Student: How does a small protein grip a surface that mixes positively charged arginines, aromatic rings and the polar backbone of a loop?

Tutor: In general, charges want counter-charges, rings want close neighbours, and backbone wants hydrogen bonds. Our site is on a MarR family transcriptional regulator from Saccharothrix. Every structure and every effect on binding here is a computational judgement from a structure prediction model, not a measurement.

Student: Here is the target: MDNEPLWSPVEQVYWLFTRAPEATLLPVYRISNRLKIQQPVVVDALRELVTQGRAHAVAGHRYELWGTPERAKQWTNDEPASPRSS

And the starting minibinder, our first working design: SLAENRNYSEEERELLFSDVKAMLQYLAQFYKKKGDKREERIVKESYAFLEKNKKKFSGASLARLLRVPEKINMNPGLSYEEFFRAMKKLAA

Co-folded model of the target and the binder:
């Protein structure tokens, strides 16, 4: 139905992180849903973006949140960590 | 009336609805793998309620539903029962 996208999964995920000023950190299920890319493929793309210094994860108890390193650092500074985590 | 949602087009609303569904599908599998049958049931019931009541959710209410899990995700003591309660209130 749709044409195959011209971008690699890596570039599609990165584009999603950088669109619109209201973009937030995103979990894998939301990235997968928005791009129509299977979750394991999204995970592989995220790992590659981390290797390239273009993505970073924020830990959570049910799922990680992913975004650019700048946004991940801002999130960590704005949301205090658990008392056990400094 | 055909008045627009203040902050959300119908296309944006459909994307947000799809996001809430994807979240609940992920969580159902997450809790299934953990063997947490109580949370798995709550999440599956939430999914059924969302599908049954699709037309009762504005874009704003769906955006709000996507923010509730951020709080729950950061606090291991919170249950998705809070999410289900919020969902029922927003659909009322």
């Amino acid at each position: 139905m749709d044409n195959e996208p011209l971008w690699s999964p890596v570039e599609q995920v990165y584009w999603l992180f950088t669109r619109a000023p209201e973009a937030t950190l995103l979990p894998v299920y939301r990235i997968s849903n928005r791009l129509k890319i299977q979750q394991p493929v999204v995970v592989d793309a995220l790992r590659e973006l981390v290797t390239q210094g273009r993505a970073h994860a924020v830990a959570g108890h049910r799922y990680e949140l992913w975004g650019t390193p700048e946004r991940a650092k801002q999130w960590t500074n704005d949301e205090p960590a658990s008392p056990r985590s400094s | 009336s055909l008045a627009e949602n203040r902050n959300y087009s119908e296309e944006e609303r459909e994307l947000l609805f799809s996001d809430v569904k994807a979240m609940l599908q992920y969580l159902a599998q997450f809790y299934k793998k953990k063997g947490d049958k109580r949370e798995e049931r709550i999440v599956k019931e939430s999914y059924a309620f969302l599908e049954k009541n699709k037309k009762k959710f504005s874009g704003a209410s769906l955006a709000r539903l996507l923010r509730v899990p951020e709080k729950i995700n950061m606090n291991p003591g919170l249950s998705y029962e809070e999410f289900f309660r919020a969902m029922k209130k927003l659909a009322a």

What does the first round, S18→T in the binder's first helix, do?

Tutor: It gives a predicted loss. Binder S18 hydrogen-bonds to target N33, and the variant cannot be placed reliably. Threonine keeps the hydroxyl, so its extra methyl may be the obstacle.

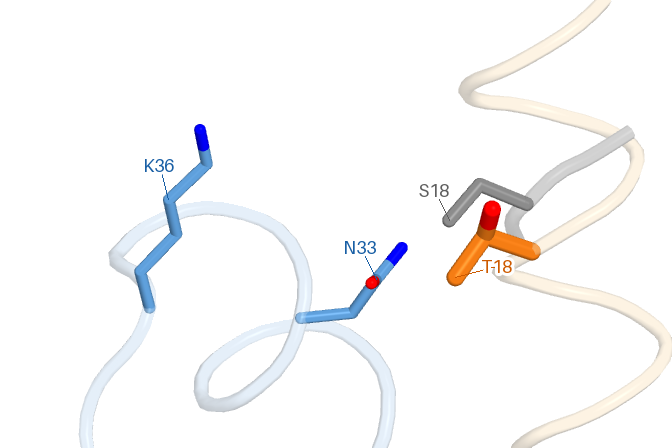
S18→T near target N33 and K36, with the old side chain gray, the new one orange and target residues blue. Each close-up shows one of several predicted models, with close polar atoms joined by dashes; only those that persist from model to model count as bonds in the text.

Student: What about N73→P in the third helix?

Tutor: Predicted affinity is lower. Binder N73 lies against target G60 and Y63 and hydrogen-bonds to the backbone of target H61, R62 and Y63. Proline has neither its side-chain amide nor a backbone NH, which may be why the docking becomes uncertain.

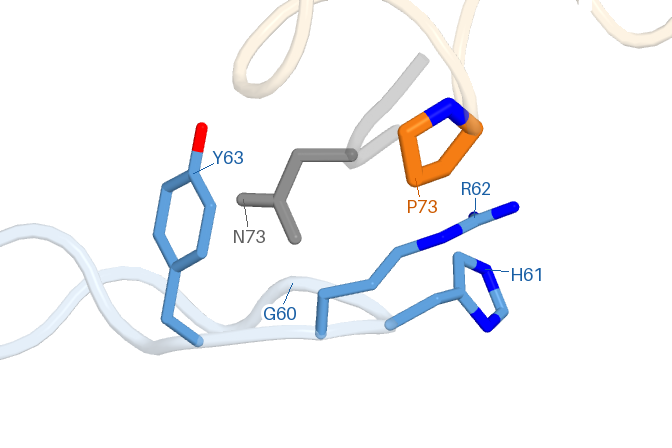
N73→P, overlaid on the earlier pose, with target G60, H61, R62 and Y63.

Student: And D19→E, Y31→Q and P76→H together?

Tutor: That is a large predicted loss. Binder D19 forms salt bridges with target R30 and R34, binder Y31 hydrogen-bonds to target R62, and binder P76 rests against target H61. No dependable arrangement emerges even though glutamate keeps the charge, but we cannot single out an edit.

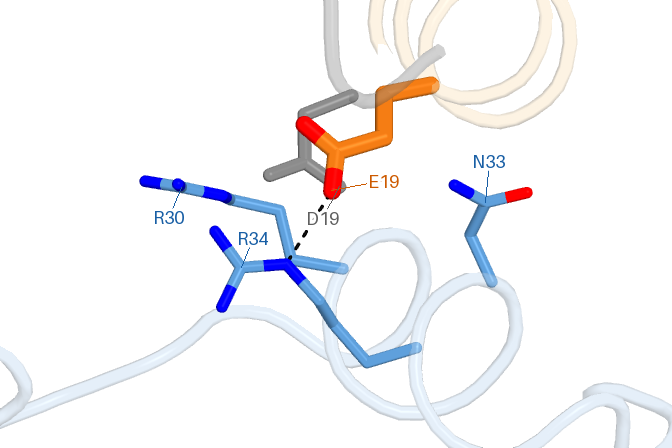
D19→E with target R30, N33 and R34.

Student: Suppose we combine D19→F, N75→H and L78→I.

Tutor: The variant is predicted to bind far worse. Phenylalanine cannot pair with the target's arginines, while binder loop residues N75 and L78 normally offer backbone hydrogen bonds to target R62. With both patches altered and the placement unresolved, the cause stays open.

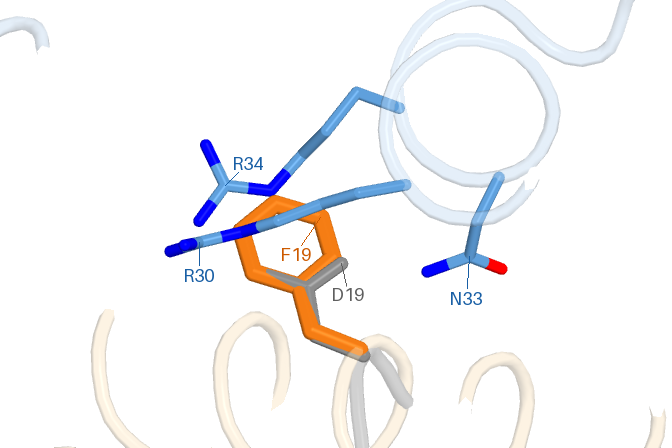
D19→F, superimposed on the earlier pose, with target R30, N33 and R34.

Student: How does E70→R in the third helix fare?

Tutor: Predicted affinity is much lower. Binder E70 only grazes target Y63 and W75, so its contacts don't explain why the complex becomes uncertain. Reversing a charge near an arginine-rich surface may be enough.

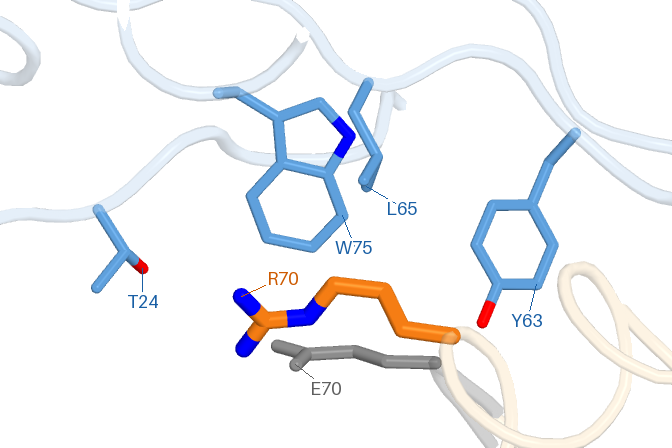
E70→R, overlaid on the earlier pose, with target T24, Y63, L65 and W75.

Student: What comes of L66→D, N75→D and P76→R?

Tutor: The set is predicted to diminish binding, and its position on the target is unclear. Binder L66 only brushes target R30, while binder N75 and P76 meet target R62 and H61. An arginine there might be repelled, but the edits cannot be separated.

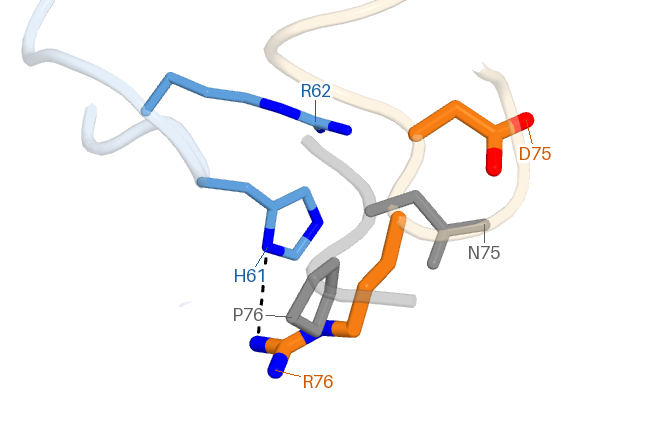
P76→R and N75→D with target H61 and R62.

Student: Next is D19→F with M23→T and Y31→D.

Tutor: A large predicted loss follows, without a trustworthy pose. Phenylalanine removes the salt-bridging acid, threonine shortens the side chain lying against target Y29, and aspartate replaces the tyrosine that reaches target R62. Any of these could matter.

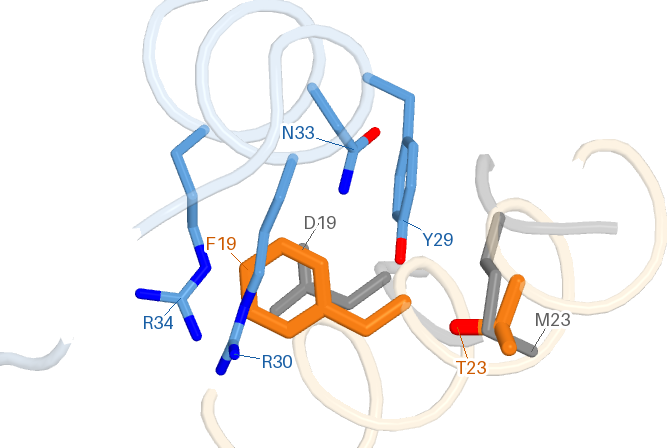
D19→F and M23→T, superimposed on the earlier pose, with target Y29, R30, N33 and R34.

Student: What if binder 73 stays polar, with N73→H?

Tutor: It is predicted to bind worse, with no settled placement. Histidine can hydrogen-bond, but its ring probably cannot match the spacing of asparagine's amide along the target loop.

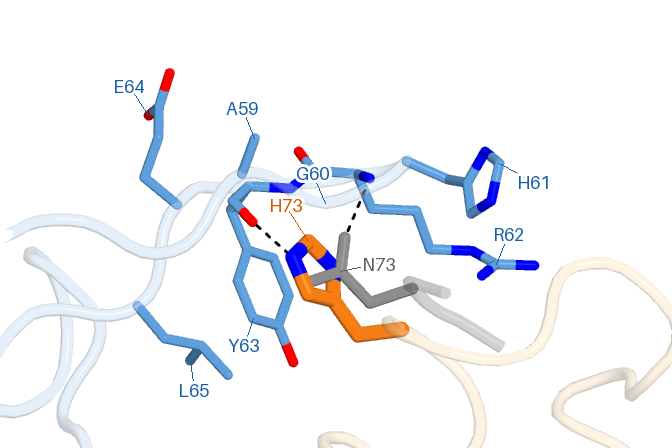
N73→H with the target stretch from A59 to L65.

Student: And its neighbour, M74→D?

Tutor: Predicted affinity is lower. Binder M74 skims target A59, G60 and H61, too lightly to explain the unreliable docking. Perhaps a charge is costly to shield from water there, or aspartate unsettles the helix.

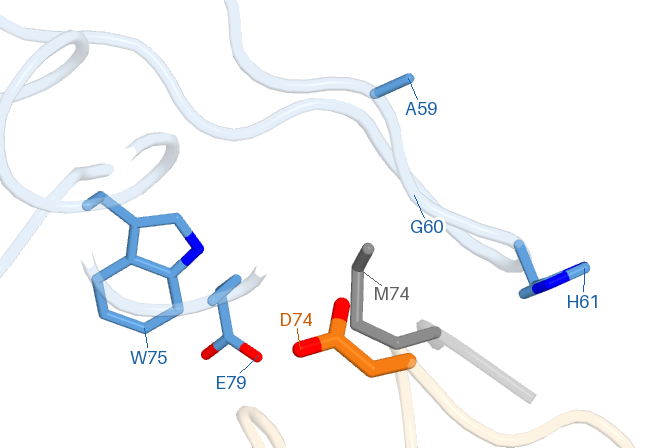
M74→D with target A59, G60, H61, W75 and E79.

Student: What does D19→R do alone?

Tutor: It is predicted to diminish binding sharply, leaving no credible pose. Aspartate pairs with target R30 and R34 and hydrogen-bonds to target N33, whereas arginine brings a like charge. This isolates the position and suggests the acid matters.

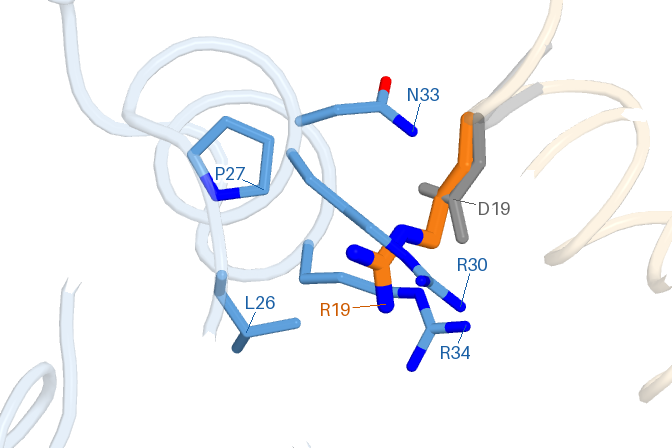
D19→R, overlaid on the earlier pose, with target L26, P27, R30, N33 and R34.

Student: How about L78→F in the binder's loop?

Tutor: That is a predicted loss, and the docking is uncertain. Binder L78 meets target R62 through its backbone, so a bulkier side chain may act indirectly by shifting the loop. The starting sequence is still the working design.

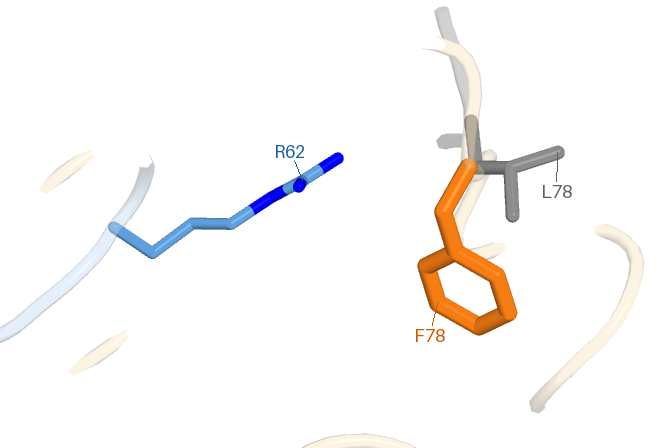
L78→F beside target R62.

Student: And P69→L in the third helix?

Tutor: Predicted affinity is much higher, and this becomes the working design. The backbone hydrogen bond to target Y63 persists. Binder M23 gains contact with target P27, R30 and Y63, while binder A22 loses touch with target N33. Removing proline may let the helix, and so the interface, settle differently.

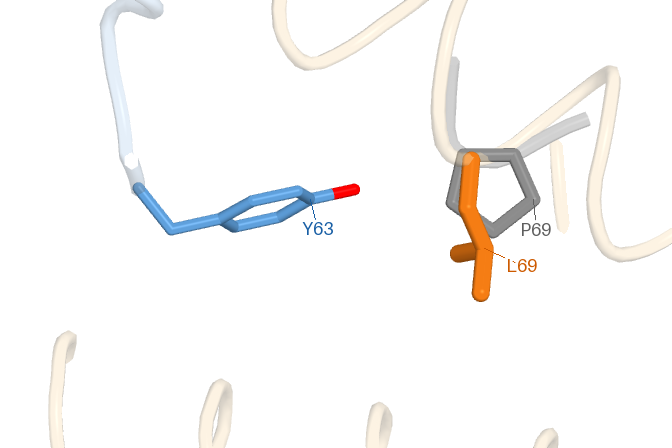
P69→L beside target Y63.

Student: What follows from R38→K in the second helix?

Tutor: Predicted binding is essentially unchanged, so the edit is not kept. Neither side chain steadily touches the target, and the charge is the same, although binder A22 returns to target N33.

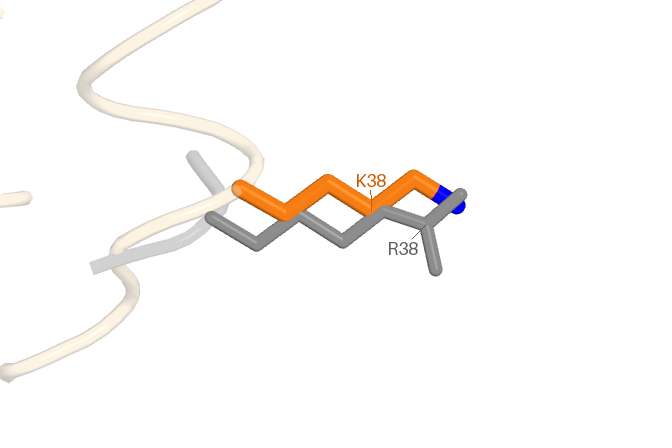
R38→K, with no target residue near enough to draw.

Student: Now take V20→I, L69→D and M87→L.

Tutor: They give a predicted gain, and all enter the working design. Binder D69 lies against target Y63 and hydrogen-bonds to target Y29 and Y63, as suits a carboxylate among tyrosines. Binder M23 loses its added contacts, and A22 regains target N33. Binder I20 and L87 make no steady target contact but could affect the fold, so aspartate cannot take sole credit.

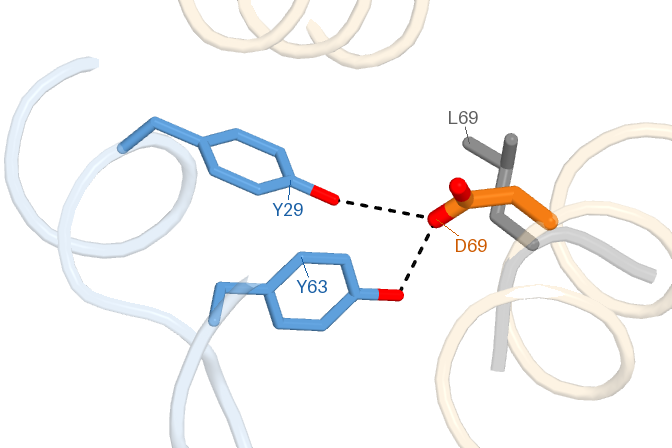
L69→D with target Y29 and Y63.

Student: What about I72→A, M74→V and Y80→R?

Tutor: Predicted affinity is far lower. Binder I72's backbone hydrogen bond to target R62 fades to a light touch, and binder R80 puts positive charge where tyrosine lay against that arginine. Binder V74 keeps methionine's contact with target W75. Elsewhere, binder D69 loses its bond to target Y29 and binder N75 its bond to R62, despite a new salt bridge from binder E70 to target R30. Disruption around R62 is plausible, though no edit is isolated.

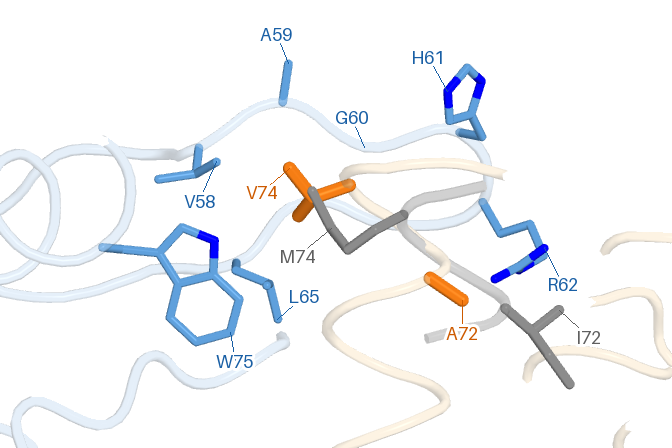
M74→V and I72→A with target residues including H61, R62 and W75.

Student: And F30→L in the first helix?

Tutor: It is predicted to bind worse, so phenylalanine stays. Both side chains touch target R62, but a flat aromatic ring probably suits arginine's charged group better.

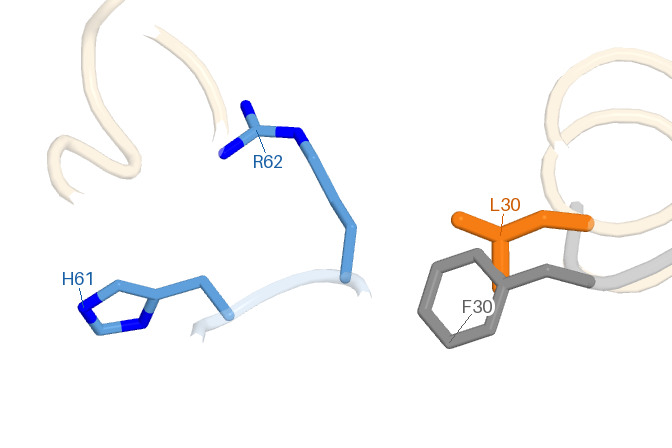
F30→L with target H61 and R62.

Student: What happens with Y80→H in the fourth helix?

Tutor: It is predicted to boost binding and joins the working design. Histidine touches target R62 more lightly than tyrosine does. Binder D69 gains a salt bridge and a backbone hydrogen bond to R62, giving up its bond to target Y29 and its packing with Y63. Binder Y31 switches from hydrogen-bonding to resting against R62. A smaller, mostly neutral ring may let the arginine turn toward the acid.

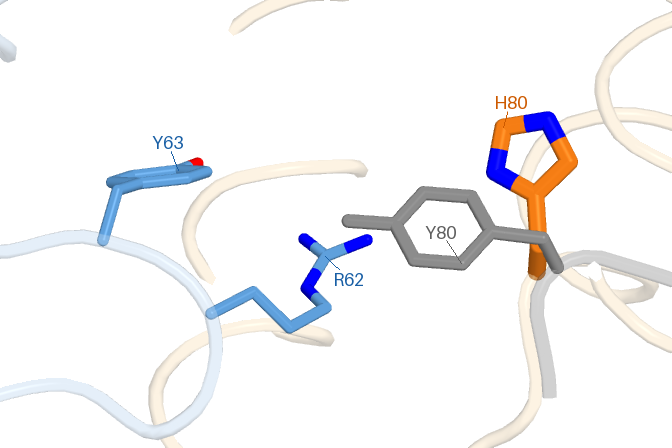
Y80→H with target R62 and Y63.

Student: And N73→M?

Tutor: That is a large predicted loss, with no reliable placement. Methionine lacks the amide that bonds to the target loop's backbone, and like proline and histidine it appears unable to substitute.

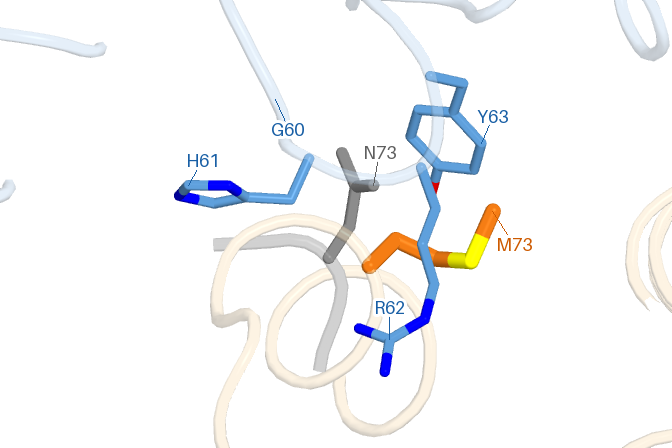
N73→M, superimposed on the earlier pose, with target G60, H61, R62 and Y63.

Student: Which design comes out best?

Tutor: The one carrying V20→I, P69→D, Y80→H and M87→L. It has a confidently modelled interface and is predicted to bind far better than the start: SLAENRNYSEEERELLFSDIKAMLQYLAQFYKKKGDKREERIVKESYAFLEKNKKKFSGASLARLLRVDEKINMNPGLSHEEFFRALKKLAA

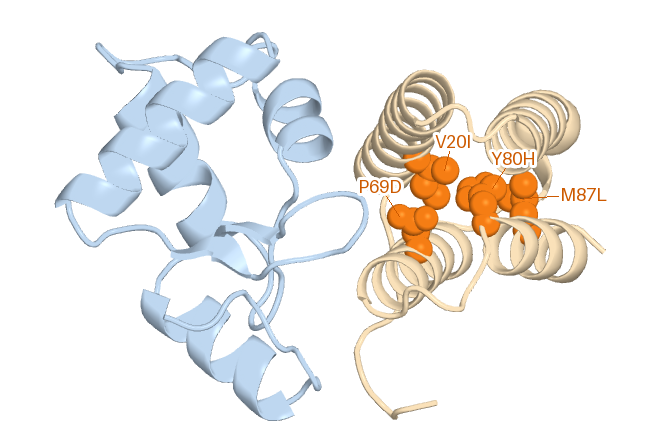
The final complex, with the target pale blue, the binder pale orange and side chains that differ from the start as orange spheres.

Student: So what does this target want from a binder?

Tutor: The predictions favor two anchors. Against the target helix, they favor aspartate at binder 19 for target R30 and R34, with serine at 18 for target N33. Against the target loop, they favor asparagine at binder 73, bonding to the backbone from H61 to Y63.

They also favor surrounding target R62 with binder Y26, L27, F30, Y31 and I72, with D69 as a counter-charge and histidine rather than tyrosine at 80. Binder M23 and Y26 cover target Y29, and M74 meets target W75.

They disfavor proline at binder 69, arginine at 19 or 70, aspartate at 74, leucine at 30, extra bulk at 18 or 78, and every replacement tried at 73.